Side-chain swaps in a minibinder against a fimbrial adhesion domain

The binder covered an extended strand near the start of a gammaproteobacterial fimbrial-type adhesion domain, along with a nearby loop and the end of the chain. Every structure and outcome here was computed by a prediction model, and none was measured at the bench.

The target sequence: MVAACLAPMAHSADGTINFTGTILEGACTVEPGSATQNVALGTVNKAAFVNAGDRASSAPFSVVFNSCNPAVTRVALRFDGRPAAGNNQLLGLTASTGAAAGVGIGLFESDGSTLVPLGTKSLGIAAPASGASARLDFTAKYVATADVSAITGGPANAVATFTLDYN

The starting binder, 83 residues long: SRKLDLGNKKIPKDKKLSDEEFKELAEEVVKRVSKELGENFELVNYKVEEDPKGNYYRLYMLLRSKERPFREIAIIAELEKER

This is the structural model for those sequences.
């Protein structure tokens, strides 16, 4: 007779699920050599820019990552930094006495043509197999933010940060 | 990285969990992690792998903060089966 079992189940478990885990900030690991890197765009003459939007120079760079959690299916990247005056999609030059004006830095997909606006997600790639490394490839270029008559020469340095973006 | 003890449950050896049951377990982990960290998360994706010897399931999870933009965390959880 099981009449004594009409109360709510006193037996709290018919099975066990062991929830042991590790919490990681982010879901993939950026290789240290990619976390801090210098990208040299070189020197260009302002005559290379006629109108706002004109591009000059081209410097490829990559962000290498590994150790992706298997729940990650796609990895992309987001750039952040000071926006350029006149075009907030572009990276602005470091403010200093004598710095160039009327120019920013565009961060492009590896094709050298598709802009990745600051604060937006790049195209990305499928996540690599567990334990494998992969990389996201980009190109940096100078981009005029004004017509050539409003461009002034000078140092054209900038700083961007980046964050991997998942799924 | 941070390690947390998220609780302890075992599954009967001969029980096969459905996709729906795995999702329910993953959502429970989300609730426990959210309470432990004091921040609301949502489940973005999960993947289950079974131990080749059949002794446990490993649950991989990607969570996204509902409160802070662009914060994601990854979880690895093991679901032990009863012997």
């Amino acid at each position: 007779m099981v009449a004594a079992c009409l109360a709510p189940m006193a037996h709290s478990a018919d099975g066990t699920i062991n929830f042991t885990g590790t919490i990681l900030e982010g879901a993939c690991t950026v290789e240290p050599g990619s976390a801090t890197q210098n990208v040299a765009l070189g020197t260009v003459n302002k005559a290379a820019f006629v109108n706002a939007g004109d591009r000059a120079s081209s410097a490829p760079f990559s962000v290498v990552f590994n150790s992706c959690n298997p729940a990650v299916t796609r990895v992309a990247l987001r750039f952040d930094g000071r926006p350029a005056a006149g075009n907030n999609q572009l990276l602005g030059l470091t403010a200093s006495t004598g710095a160039a004006a009327g120019v920013g830095i565009g961060l492009f997909e590896s094709d050298g043509s598709t802009l990745v606006p600051l604060g937006t997600k790049s195209l990305g790639i499928a996540a690599p197999a567990s334990g494998a490394s992969a990389r996201l490839d980009f190109t940096a270029k100078y981009v005029a933010t004004a017509d050539v008559s409003a461009i002034t020469g000078g140092p054209a340095n900038a700083v961007a940060t980046f964050t991997l973006d998942y799924n | 990285s941070r390690k947390l003890d998220l609780g302890n449950k075992k599954i009967p050896k001969d029980k096969k969990l459905s996709d729906e049951e795995f999702k329910e377990l993953a959502e429970e982990v989300v609730k426990r992690v959210s309470k432990e960290l004091g921040e609301n998360f949502e489940l973005v994706n999960y993947k289950v792998e079974e131990d080749p010897k059949g002794n446990y399931y490993r649950l991989y999870m990607l969570l996204r903060s509902k409160e802070r933009p662009f914060r994601e965390i990854a979880i690895i959880a093991e679901l032990e089966k009863e012997r």

The binder's first and fourth strands formed backbone hydrogen bonds along the target stretch from Phe19 to Gly26, and its helix lay against the target's Phe19 and Ile23. Its middle strands met the target's Asn69 to Val72 loop and terminal Tyr166 and Asn167. All swaps were made in the binder, each time on the best design so far.

The first design was Y60R+E72S. Tyr60 had rested on the target's Asn69 and Pro70, while Glu72 touched Tyr166, bonded to the Gly26 backbone and sat near the like-charged Asp165. The pair was predicted to bind more weakly and was dropped. Arg60 kept only Pro70, and Ser72 only Tyr166. Those losses may have outweighed any relief of charge repulsion.

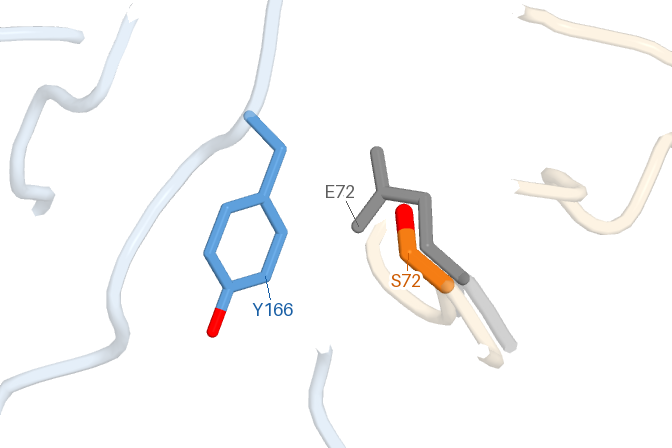
E72S beside the target's Tyr166, with the old side chain gray, the new one orange and target residues blue. Only one of the repeated predictions is pictured each time, with dashes for its possible hydrogen bonds; the text goes by what most predictions agree on, which may be fewer bonds.

In K3Y+L62I, Lys3 had only grazed the target's Gly21 and Thr22, whereas third-strand Leu62 nestled against Val72, Tyr166 and Asn167. Predicted binding was weaker, and the swaps were discarded. The model could not place this binder reliably, so the cause remained uncertain.

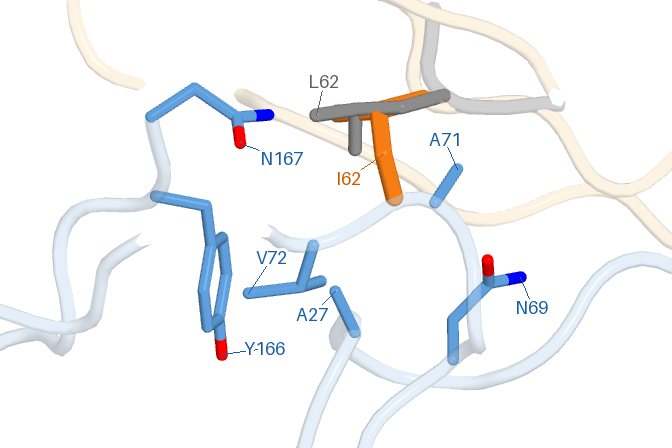
L62I with the target's Ala27, Asn69, Ala71, Val72, Tyr166 and Asn167.

I73N+E78T altered the fourth strand, where Ile73 touched the target's Ile23 and Glu78 paired with the Thr20 backbone. Predicted binding stayed about the same, and neither swap was kept. Asn73 traded nonpolar contact for a hydrogen bond to the Leu24 backbone, perhaps an even exchange. Thr78 retained the pairing, which uses no side-chain atoms.

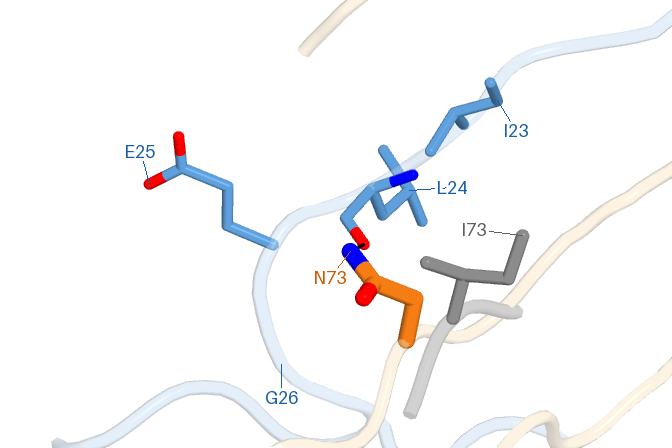
I73N alongside target residues Ile23 to Gly26.

N8A+F70Y changed two loops. Asn8 had skimmed the target's Thr16 to Phe19, and Phe70 leaned on Arg78. This design was predicted to bind more tightly and became the best so far. Ala8 settled against Asn18, Tyr70 stayed on Arg78, and the binder's Ile11 and Glu80 gained backbone bonds to Gly15 and Asn18. The small alanine may have let its loop sit closer, though neither swap was tested alone.

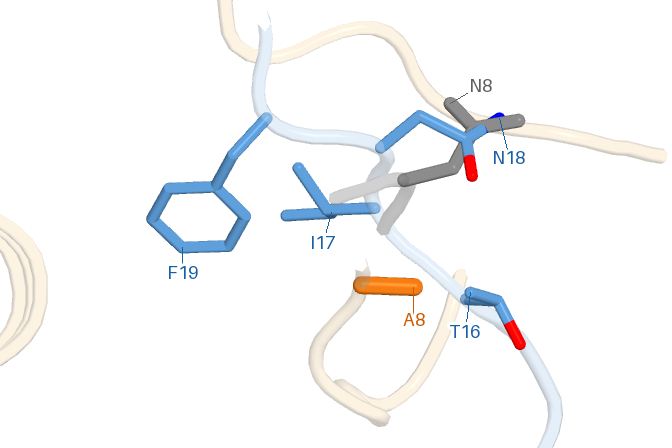
N8A next to target residues Thr16 to Phe19.

Next came V44L+Y60I, replacing the valine against the target's Asn167 and the tyrosine over Asn69 and Pro70. The model predicted much weaker binding, and the design was set aside. It found no dependable arrangement for the complex, leaving no contacts to show which swap was responsible.

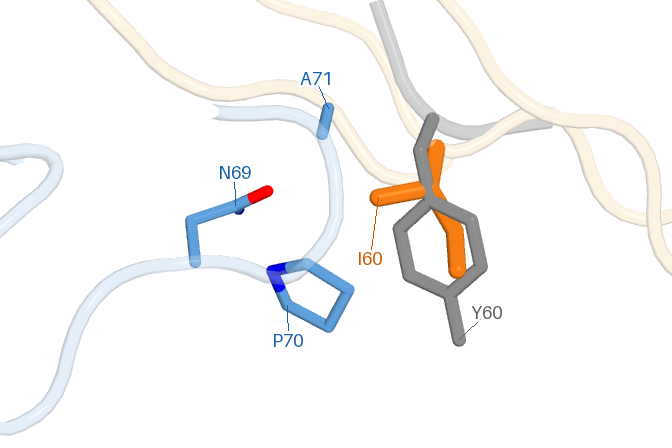
Y60I near the target's Asn69, Pro70 and Ala71.

N45Q lengthened a second-strand residue that touched the target's Ala71 and hydrogen-bonded to its backbone. It was predicted to bind more weakly, so Asn45 stayed. Gln45 merely brushed Ala71, Thr73 and Asn167, and the binder's Tyr60 slipped off Asn69. One extra methylene probably carried the amide out of position for its hydrogen bond.

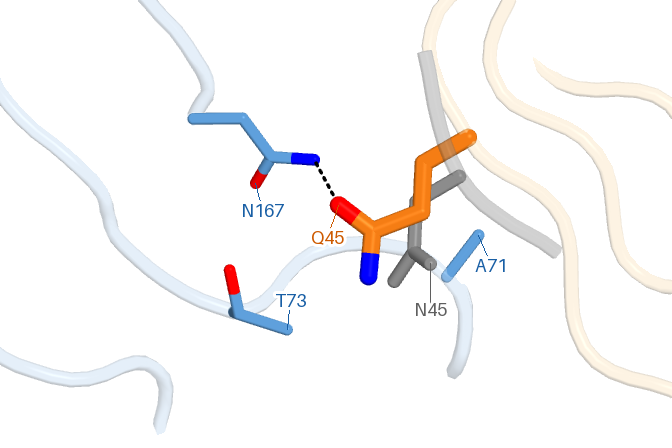
N45Q with the target's Ala71, Thr73 and Asn167.

E80Q removed the charge from a fourth-strand residue paired with the target's Asn18 backbone. Predicted binding was essentially unchanged, and the swap was not adopted. Gln80 made the same backbone bond, suggesting that the charge mattered little.

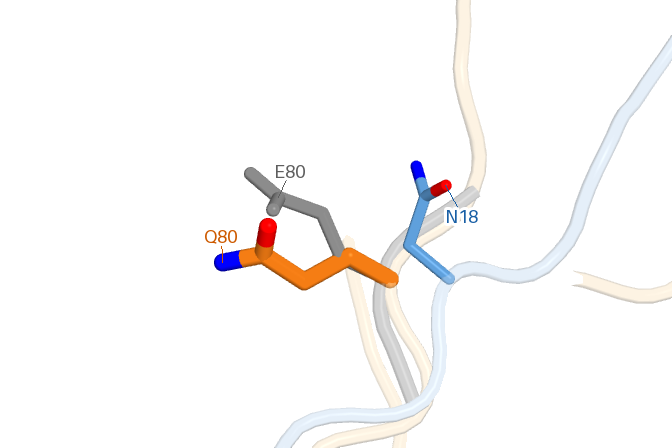
E80Q beside the target's Asn18.

V29S+R32K lay in the helix, where Val29 contacted the target's Phe19 and Arg32 by now scarcely reached it. The design was predicted to bind about as well as the best so far and was left behind. Ser29 hardly met the ring, and Lys32 had no consistent partner. These helix contacts seemed dispensable, perhaps because the binder's Leu6 and Leu25 also covered Phe19.

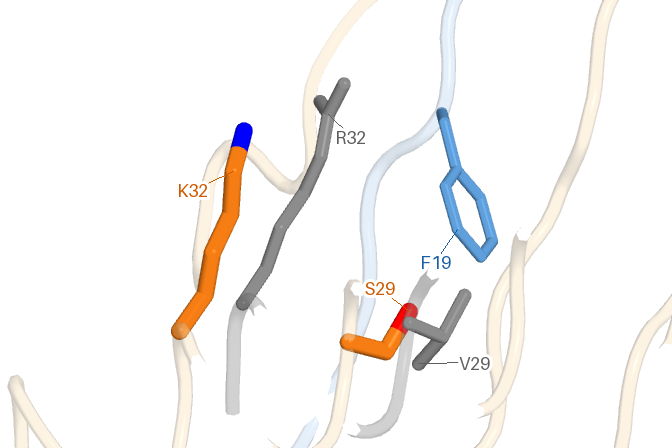
V29S and R32K near the target's Phe19.

In K9R+E72F, loop residue Lys9 had touched the target's Phe19 and bonded to the Ile17 backbone. Glu72, still near Asp165, had touched Tyr166 and bonded to its backbone. The pair was predicted to bind more tightly, and both swaps were carried forward. Phe72 lay against Asp165 and Tyr166 and paired with the Gly26 backbone, while Arg9 only grazed Thr16 and Ile17. The ring plausibly removed repulsion while filling space that the earlier serine could not, although Arg9 may also have contributed.

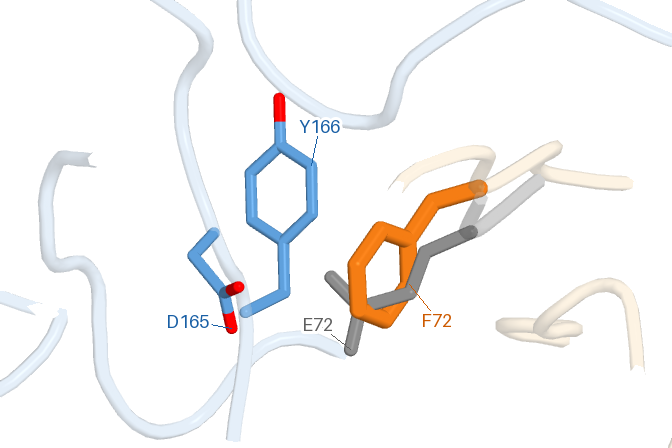
E72F with the target's Asp165 and Tyr166.

L4M+V33I changed two residues resting on the target's Ile23, with first-strand Leu4 also bonded to the Gly21 backbone. Predicted binding held steady, and the pair was passed over. Met4 and Ile33 reproduced those contacts, as might be expected of similar nonpolar side chains.

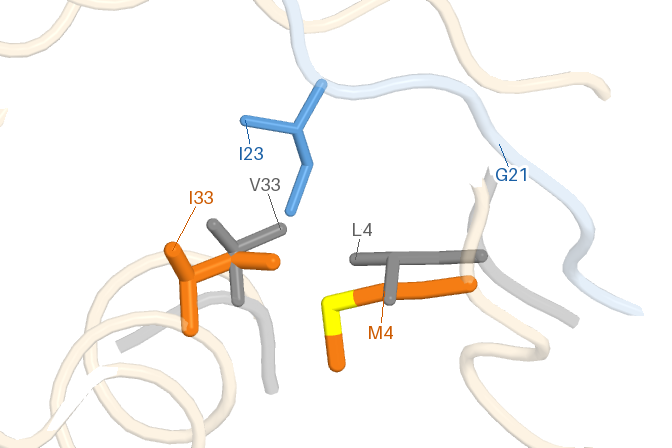
L4M and V33I around the target's Gly21 and Ile23.

L4I changed that same leucine, beside the target's Gly21 and Ile23, on its own. The prediction was for tighter binding, making this the best design so far. Ile4 kept the backbone bond and now pressed on Gly21 as well as Ile23. The binder's Leu6 also reached Thr20, and Ile76 reached Leu24. Isoleucine branches close to the backbone and favors strands, which may have helped it fit against a glycine.

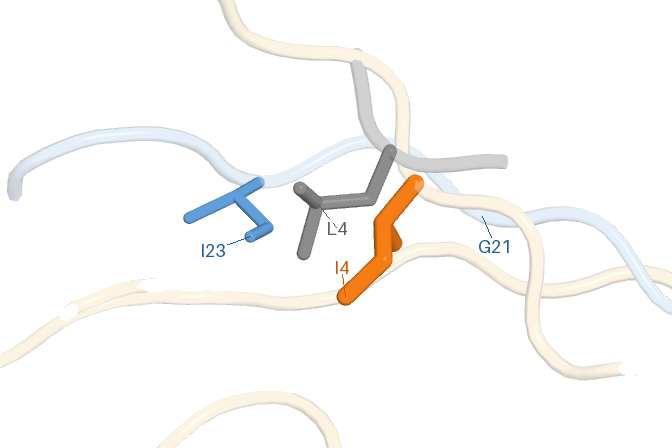
L4I with the target's Gly21 and Ile23, the old binder laid onto the new pose.

R9K+Y60F followed. In the current model Arg9 bonded to the target's Ile17 backbone and touched Phe19, while Tyr60 covered Asn69 and Pro70. Binding was predicted to be weaker, and both swaps were rejected. Phe60 preserved its contacts, but Lys9 barely reached Ile17, and the recent Thr20 and Leu24 contacts vanished. That hinted at a role for arginine without excluding one for the tyrosine hydroxyl.

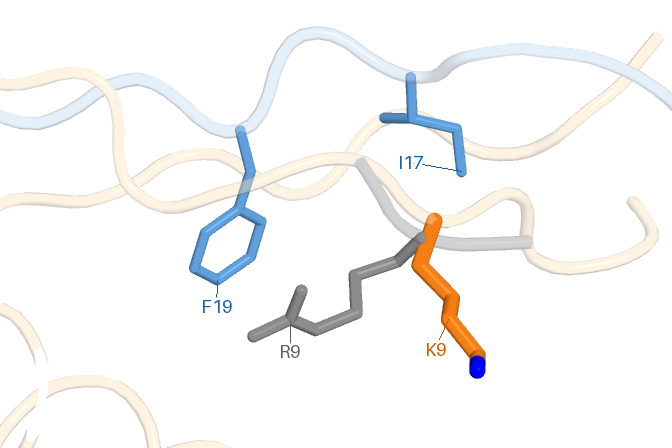
R9K near the target's Ile17 and Phe19.

V44T+I73N put polar groups where Val44 met the target's Asn167 and Ile73 met Ile23 and Glu25. This design was predicted to bind far more weakly and was abandoned. Thr44 nearly lost Asn167, Asn73 again bonded to the Leu24 backbone, and the salt bridge from the binder's Arg71 to Glu25 disappeared. Because I73N had been tolerated earlier, V44T was the likelier cause, though the surrounding sequence had since changed.

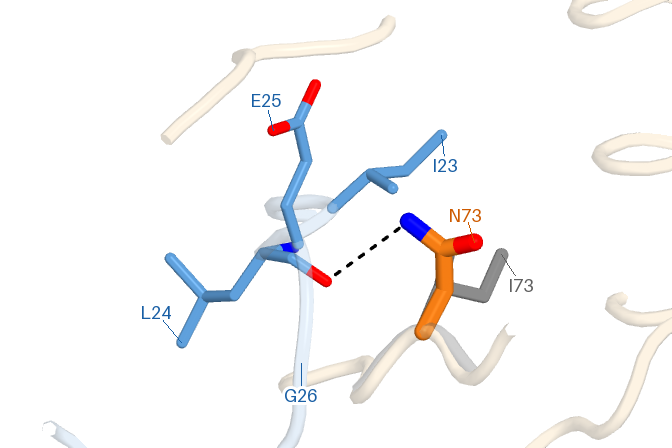
I73N with the target's Ile23, Leu24, Glu25 and Gly26.

A74G+A77D replaced two fourth-strand alanines. Ala74 had paired with the target's Leu24 backbone and touched Ala27 and Asn69, and Ala77 lay against Phe19. Predicted binding fell sharply, so both alanines stayed. Gly74 bonded to the Leu24 and Gly26 backbones but lost the packing, and Asp77 left Phe19, only brushing Thr20. Both residues tend to destabilize strands, and a charge probably suited the aromatic surface poorly.

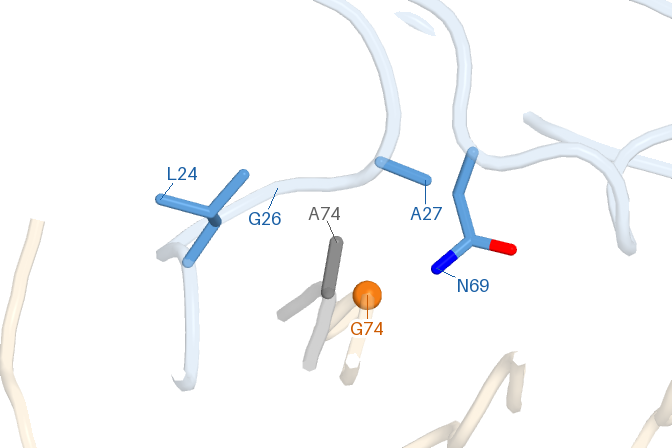
A74G among the target's Leu24, Gly26, Ala27 and Asn69.

I4W+N45V replaced the isoleucine on the target's Gly21 and Ile23 and the asparagine bonded to the Ala71 backbone. The pair was predicted to bind much more weakly and was not retained. Trp4 kept its backbone bond and Ile23 but no longer pressed on Gly21, possibly being too bulky. Val45 touched Ala71 but, like glutamine before it, lacked the hydrogen bond.

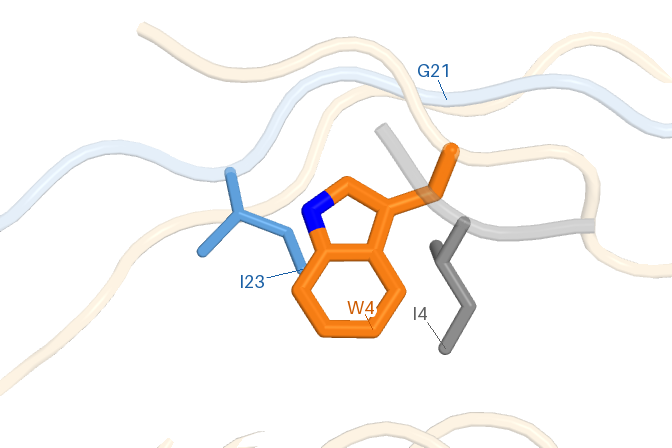
I4W beside the target's Gly21 and Ile23.

The best design overall combined L4I+N8A+K9R+F70Y+E72F. It had a confidently modelled interface and was predicted to bind far more tightly than the starting binder.

Its sequence: SRKIDLGARKIPKDKKLSDEEFKELAEEVVKRVSKELGENFELVNYKVEEDPKGNYYRLYMLLRSKERPYRFIAIIAELEKER

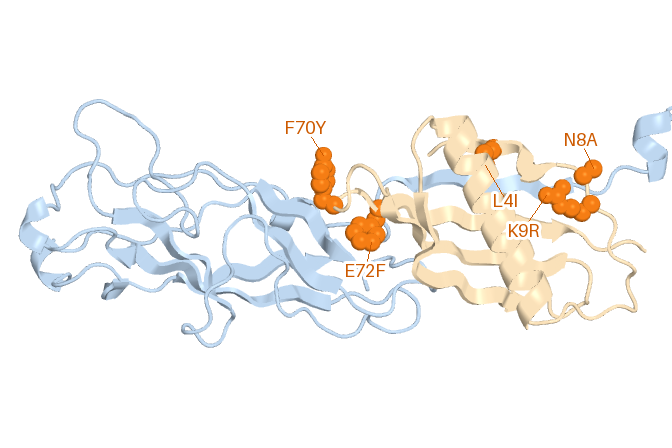
The final complex, with the target pale blue, the binder pale orange and side chains that differ from the start as orange spheres.

For this target, the predictions favor two binder strands pairing with the backbone between Ile17 and Gly26, with nonpolar side chains covering Phe19 and Ile23. The clearest preferences, each from a lone swap, were isoleucine at binder position 4, against Gly21, and asparagine at 45, bonded to the Ala71 backbone. Paired swaps gave softer support for alanine at 8, arginine at 9, tyrosine at 70 on the target's Arg78, and phenylalanine at 72 over its Asp165 and Tyr166.

The predictions also favor keeping the binder's Val44, Tyr60 and Leu62 against the target's loop and chain end, and Ala74 and Ala77 in the fourth strand, while positions 29, 32, 33, 78 and 80 tolerated the swaps tried. They argue against losing the hydrogen bond at 45 and, less directly, against a very bulky residue at 4, an acid at 72 or 77, and glycine at 74.